# A minibinder against aegerolysin Aa-Pri1

The binder covers a patch of β-strands and neighbouring loops on aegerolysin Aa-Pri1, where exposed hydrophobic side chains lie among charged ones. It is a 69-residue minibinder that meets this surface with its second and third helices and nearby loops.

Target sequence: MDSNKDERAYAQWVIIILHNVGSSPFKIANLGLSWGKLYADGNKDKEVYPSDYNGKTVGPDEKIQINSCGRENASSGTEGSFDIVDPNDGNKTIRHFYWECPWGSKRNTWTPSGSNTKWMVEWSGQNLDSGALGTITVDVLRKGN

Starting binder sequence: QFSREGLRLLERLKDDFTYAEAVFIVRLMQRIKAGGGTMEQKLEDARAFMRDNHPAPSAFEEFADFLRQ

Computed backbone of the complex, before any changes:
């Protein structure tokens, strides 16, 4: 199983870059994984945890990067989800994001859901075919002033 | 940077949106226009934006005009 380097769990990865392009903060909430691990920027061998992200505020012009890949010696890839929420409106959900980058030559999934009338959210960069899910940029803007 | 068509869309959106909102929308519409897919799919992507983000009702006609150029 582990002798096939092209099918290694580290080949299933996603990098999600959340970018606040407005003047109002948003917060990361409910980040969790059903498969795989989170890893430190640029280092898949250094595991980090949902608690390192949950509750973090992304302020004006700030970016935060969430990285996930499969676990070494597991045939599962990475699967998880998180919310972005409005700390100035009772932590109401702005958007929910689900992803899967499955082990093997299977298609990837990136599924944003929900809506919030006070915010605009846009994403790009996802690979919805086989291979790594890729680097996804998510731009977030609170409407108004 | 915005295309000539993108700058025209930006100017048309200023009456209904803040500058930051209009810039956000023009970037999105330019990405949709440049992407793959049929015109029908591109118009549906603009409709999805309308549903999720609740802009002024007339904005869709501006998005559609831009996408068709």

All structures and binding effects here are computed, not measured. Each round makes one or more changes to the reference, meaning the best design so far, which at first is the starting binder.

## Helix 2 and the target's strands

Round 1. The binder's Phe24, on helix 2, lies against target Val21, Met120, Val121, Glu122, Asp139 and Leu141. Would tyrosine in its place be expected to raise or lower binding?

Result: Lower it greatly, most likely. No reliable bound arrangement emerges. The added hydroxyl may be hard to accommodate against this partly hydrophobic patch.

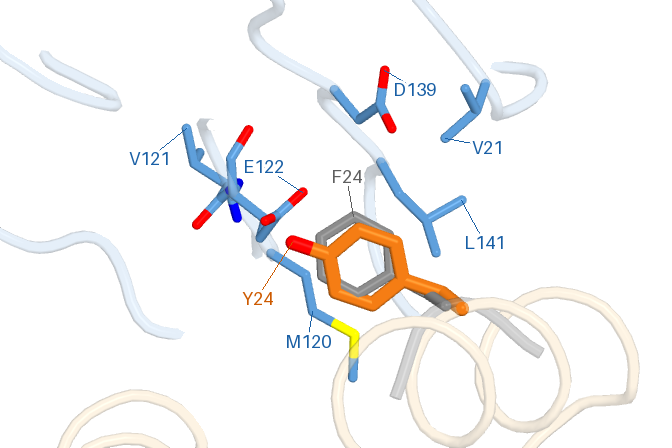
Tyrosine (orange) in place of Phe24 (gray), with target residues in blue, including Val21, Met120 and Leu141. In every panel, a dashed line is a polar contact in that particular model; the discussion ignores those that don't recur across predictions.

Round 2. The binder's loop residue Thr18 touches target Gly144, while Phe24 covers the patch around target Met120. How does histidine in place of both Thr18 and Phe24 affect recognition?

Result: Predicted recognition suffers badly, and the binder cannot be placed with confidence. A polar ring at position 24 is a plausible cause, but the two changes are not separated.

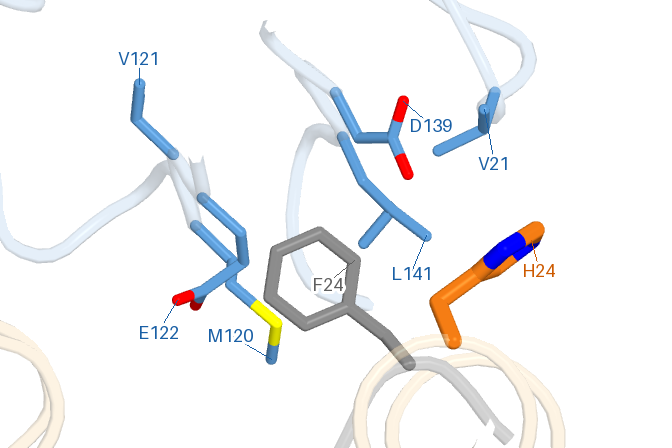
Histidine in place of Phe24, with target residues including Val21, Met120 and Leu141.

Round 3. The binder's Leu28, on helix 2, rests against target Glu122, and its Phe49, on helix 3, against target Met120. What happens with proline in place of Leu28 and alanine in place of Phe49?

Result: Predicted binding goes down. Pro28 still meets Glu122 and Phe24 gains target Val140, but Ala49 and the binder's Ile25 lose Met120. Proline may distort the helix, while alanine may leave a gap.

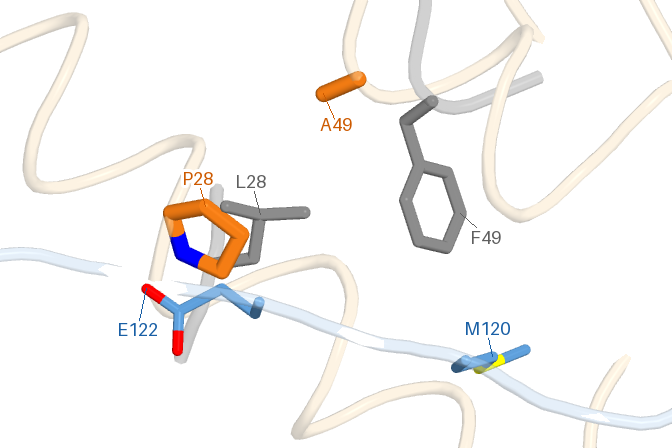
Proline in place of Leu28 and alanine in place of Phe49, with target Met120 and Glu122.

Round 4. The binder's Phe24 covers the Met120 patch and, like Leu28, touches target Glu122. Would tryptophan in place of Phe24, with alanine in place of Leu28, raise or lower binding?

Result: The prediction is a steep fall, with no dependable bound structure. Tryptophan may be too bulky for the site, though this round alone cannot assign the blame.

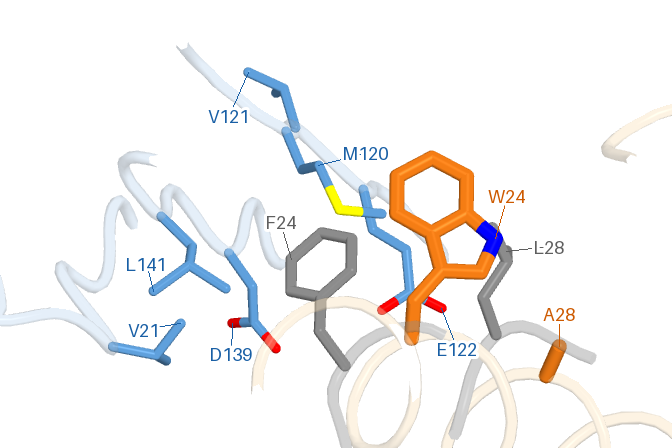
Tryptophan in place of Phe24 and alanine in place of Leu28, with target residues including Met120, Glu122 and Leu141.

## The loop after helix 3

Round 5. The binder's loop residue Pro55 makes no lasting contact with the target. What happens to binding with isoleucine in its place?

Result: Predicted binding rises greatly, and this variant becomes the reference. Ile55 only grazes target Met120, and Phe49 loses its contact there, but the binder's His54 now touches and hydrogen-bonds to target Ser115. Removing the rigid proline may let the loop settle into a better position.

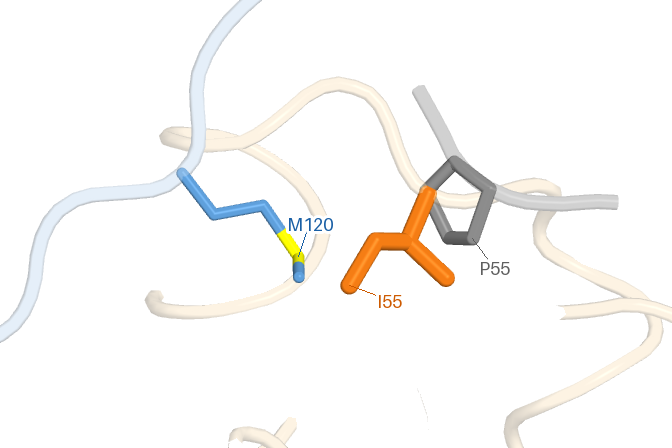
Isoleucine in place of Pro55, with target Met120.

## Along the binding face of helix 2

Round 6. The binder's Arg31 forms a salt bridge with target Glu122 and leans on Ser124. How does asparagine in place of Arg31 affect recognition?

Result: Computed recognition is much poorer. Asn31 scarcely reaches Glu122. Short and neutral, it cannot replace the charge pair, which probably accounts for the loss.

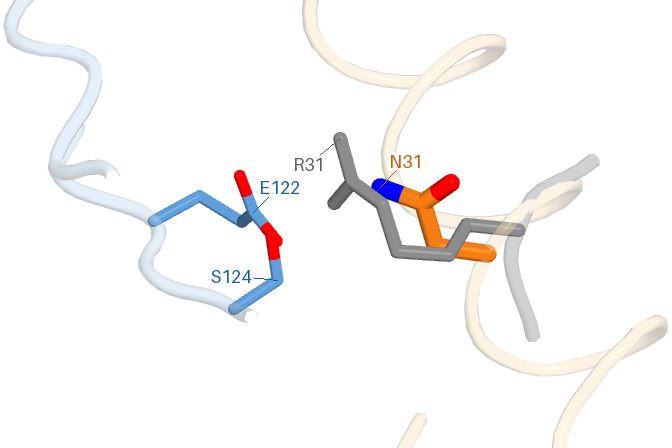
Asparagine in place of Arg31, with target Glu122 and Ser124.

Round 7. The binder's Leu28 sits against target Glu122. Would alanine in place of Leu28, on its own, be expected to raise or lower binding?

Result: Neither; predicted binding is about the same, and the reference keeps leucine. Ala28 still touches Glu122, and the binder's Phe49 now does too. Leucine's bulk seems dispensable, which points to tryptophan as the trouble in round 4.

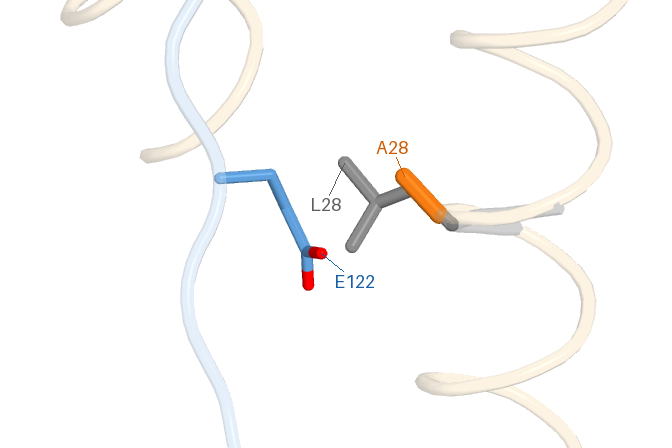
Alanine in place of Leu28, with target Glu122.

Round 8. The binder's Ala20 lightly brushes target Leu141 and Asn145. What happens with methionine in its place?

Result: Modelled binding stays about level, and the change is not kept. Met20 makes fuller contact with both residues, and the binder's Arg27 gains a salt bridge to target Asp139. These additions bring no evident benefit, which the contacts do not explain.

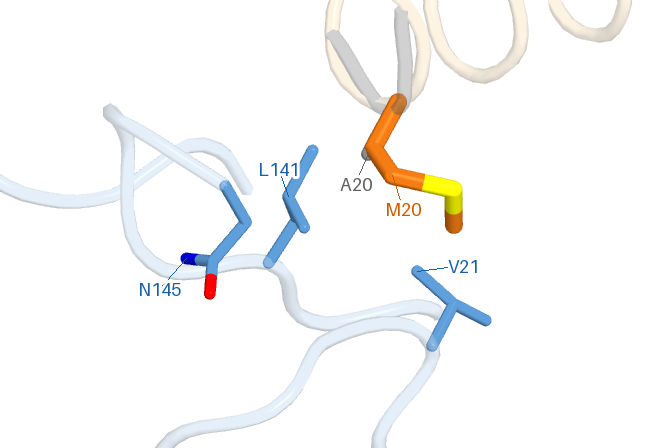
Methionine in place of Ala20, with target Val21, Leu141 and Asn145.

Round 9. In the reference, Arg27 has no stable target partner and Leu28 touches target Glu122. How does lysine in place of Arg27, with alanine in place of Leu28, affect recognition?

Result: Predicted recognition improves, and both changes join Ile55 in the reference. Lys27 forms a salt bridge with target Asp139. Ala28 stays against Glu122, and the binder's Arg31 and Phe49 now nestle there too. Since alanine alone is neutral, lysine probably drives the gain, perhaps helped by its smaller neighbour. The bridge may not be the whole reason, as a similar one appears in round 8.

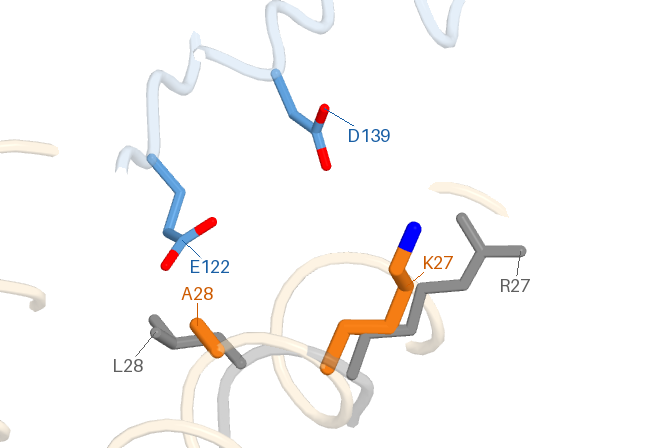
Lysine in place of Arg27 and alanine in place of Leu28, with target Glu122 and Asp139.

Round 10. The binder's Phe24 spans the target patch around Val21, Met120 and Leu141. Would isoleucine in place of Phe24 be expected to raise or lower binding?

Result: Raise it, most likely, and Ile24 is carried forward. It keeps those contacts and Asp139 while giving up Val121 and Glu122. The binder's Ala20 settles against target Leu141 and Arg31 hydrogen-bonds to the backbone of target Trp123, while Phe49 leaves Glu122. A compact hydrophobic side chain may seat the helix better than a ring does.

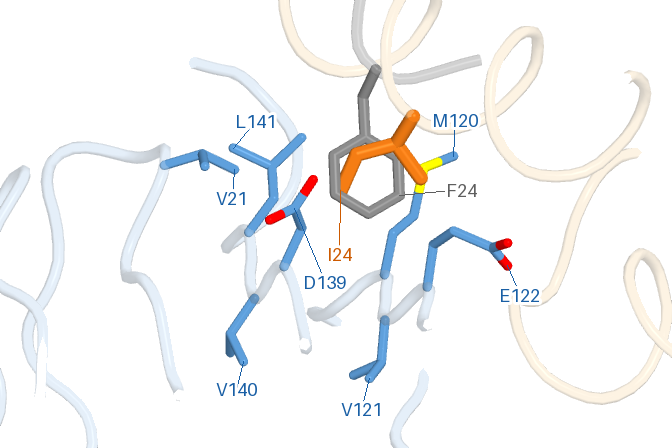
Isoleucine in place of Phe24, with target residues including Val21, Met120, Asp139 and Leu141.

## The end of helix 3 and the adjoining face of helix 2

Round 11. The binder's Asn53, on helix 3, touches target Met120 and hydrogen-bonds to Arg95 and the Val121 backbone, while its own backbone bonds to target Lys143. What happens with aspartate in place of Asn53?

Result: Predicted binding goes down. Asp53 forms a salt bridge with Arg95 and keeps the other contacts. Ile24 gains target Glu122, but the binder's Glu21 loses Lys143 and Arg31 loses Ser124. Partly burying a charge beside Met120 may cost more than the bridge returns.

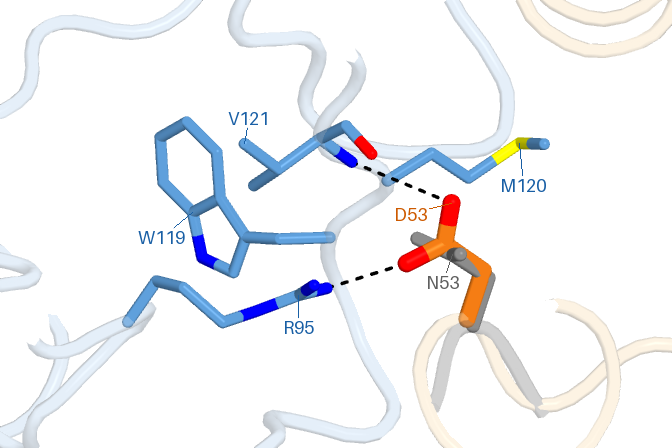
Aspartate in place of Asn53, with target Arg95, Trp119, Met120 and Val121.

Round 12. The binder's Glu21, on helix 2, lies along target Met120, Leu141 and Lys143 and hydrogen-bonds to the Gly144 backbone. Its Asp52, on helix 3, makes a backbone hydrogen bond to target Arg95. How does valine in place of Glu21, with histidine in place of Asp52, affect recognition?

Result: Modelled recognition suffers severely. His52 keeps the backbone bond, but Val21 reaches only Met120. Thr18, Ile24 and Ile55 lose target Gly144, Val21 and Met120 respectively, although Phe49 regains Met120. Losing glutamate's reach and hydrogen bond is a likely cause, but histidine may contribute.

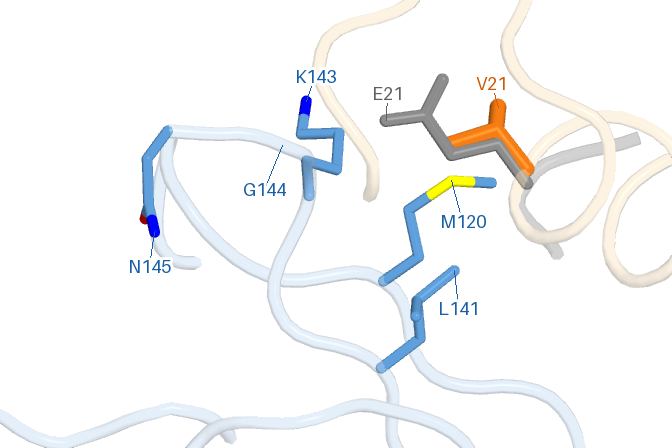
Valine in place of Glu21, with target residues including Met120, Leu141, Lys143 and Gly144.

Round 13. The binder's Asp52 holds target Arg95 through its backbone. Would tryptophan in place of Asp52 raise or lower binding?

Result: It is expected to lower it. Trp52 keeps that bond and adds contact with target Ser113, Gly114 and Ser115, while Ile55 loses Met120. The large ring may gain little on this polar stretch and nudge the binder's loop aside.

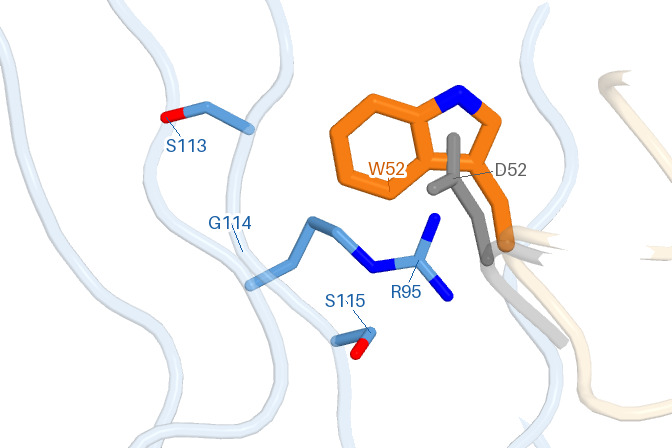
Tryptophan in place of Asp52, with target Arg95, Ser113, Gly114 and Ser115.

Round 14. On helix 2, Ala20 touches target Leu141 and Ala28 touches target Glu122. What happens with threonine in place of Ala20 and asparagine in place of Ala28?

Result: Computed binding drops sharply. Both contacts persist and Thr20 adds target Val21, but Ile24 trades Asp139 for Glu122 and Ile55 loses Met120. Methionine and leucine are tolerated at these respective positions in earlier rounds, so polarity or shape seems a likelier problem than size. Either change could be responsible.

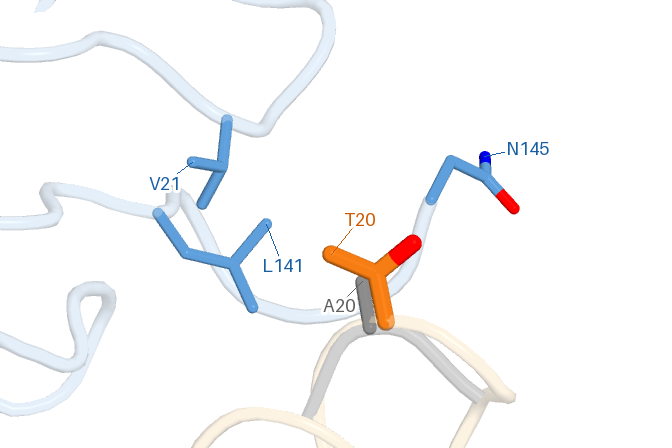
Threonine in place of Ala20, with target Val21, Leu141 and Asn145.

Round 15. The binder's Asn53 engages target Arg95, Met120, Val121 and Lys143. How does glycine in its place affect recognition?

Result: Predicted recognition is far weaker. Gly53 retains only the backbone bond to Lys143. Asp52 now touches target Ser115 but loses its bond to Arg95, His54 loses its bond to Ser115, and Arg31 leaves Ser124. Asparagine appears to organise a polar network that flexible glycine cannot hold.

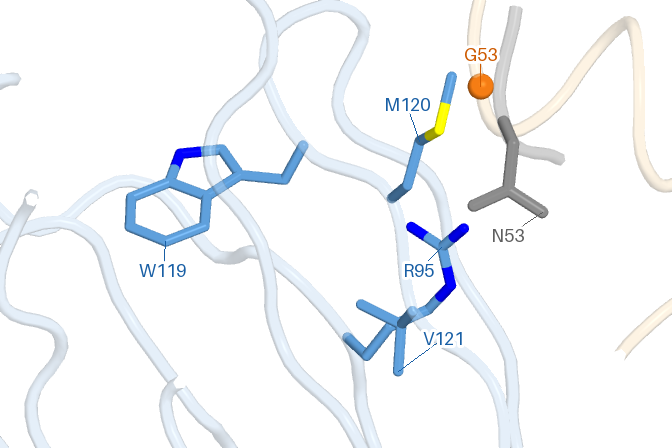
Glycine in place of Asn53, with target Arg95, Trp119, Met120 and Val121.

Round 16. The binder's Ala20 meets target Leu141, and its Ile24 covers target Val21, Met120, Asp139 and Leu141. Would leucine in place of Ala20, with serine in place of Ile24, raise or lower binding?

Result: A large decrease is predicted. Leu20 reaches Leu141 and Asn145, and Phe49 regains Glu122, but Ser24 only skims Met120 and Glu122, and Ile55 loses Met120. Small, polar serine probably leaves the hydrophobic patch poorly covered, though it is not tested alone.

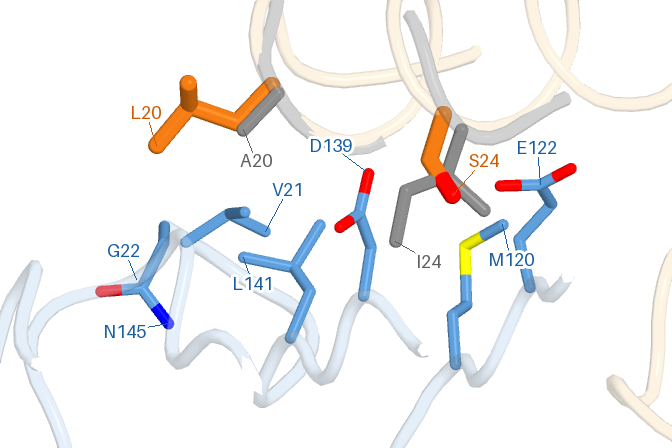
Leucine in place of Ala20 and serine in place of Ile24, with target residues including Val21, Met120, Leu141 and Asn145.

## What this target wants from a binder

The best design overall comes from round 10. It carries Ile24, Lys27, Ala28 and Ile55, has a confidently modelled interface, and is predicted to bind far better than the start.

Final binder sequence: QFSREGLRLLERLKDDFTYAEAVIIVKAMQRIKAGGGTMEQKLEDARAFMRDNHIAPSAFEEFADFLRQ

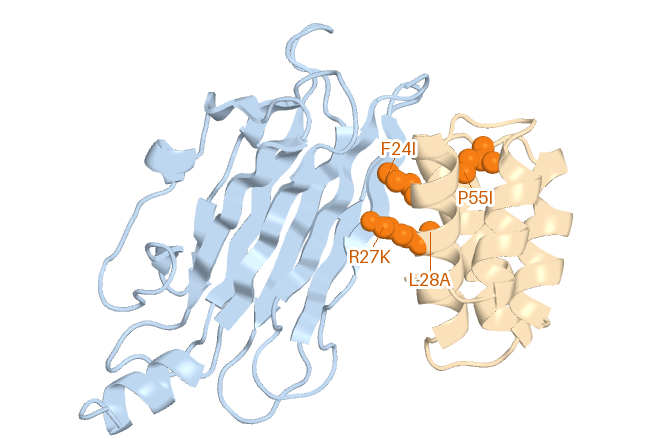
The whole final complex, with the target pale blue, the binder pale orange and side chains that differ from the start as orange spheres.

The predictions favor compact hydrophobic cover for the target's Val21, Met120 and Leu141. Isoleucine is the best residue tried at binder position 24, with Ile25 and Ile55 also meeting Met120. At position 55, isoleucine is strongly preferred to proline, possibly because of how the loop sits.

Around that centre, they favor polar side chains matched to their partners: the binder's Arg31 for target Glu122, Lys27 for Asp139, Glu21 for the Gly144 backbone, and a neutral Asn53 for Arg95 and the Val121 backbone. Alanine suffices at binder positions 20 and 28.

They disfavor tyrosine at position 24, asparagine at 31, tryptophan at 52, and aspartate or glycine at 53. Histidine, tryptophan or serine at 24, valine at 21, threonine at 20, and proline or asparagine at 28 also look risky, though each appears only in a paired change. Extra contact alone is a poor guide, since larger side chains at 20 and 52 touch more of the target without improving predicted binding.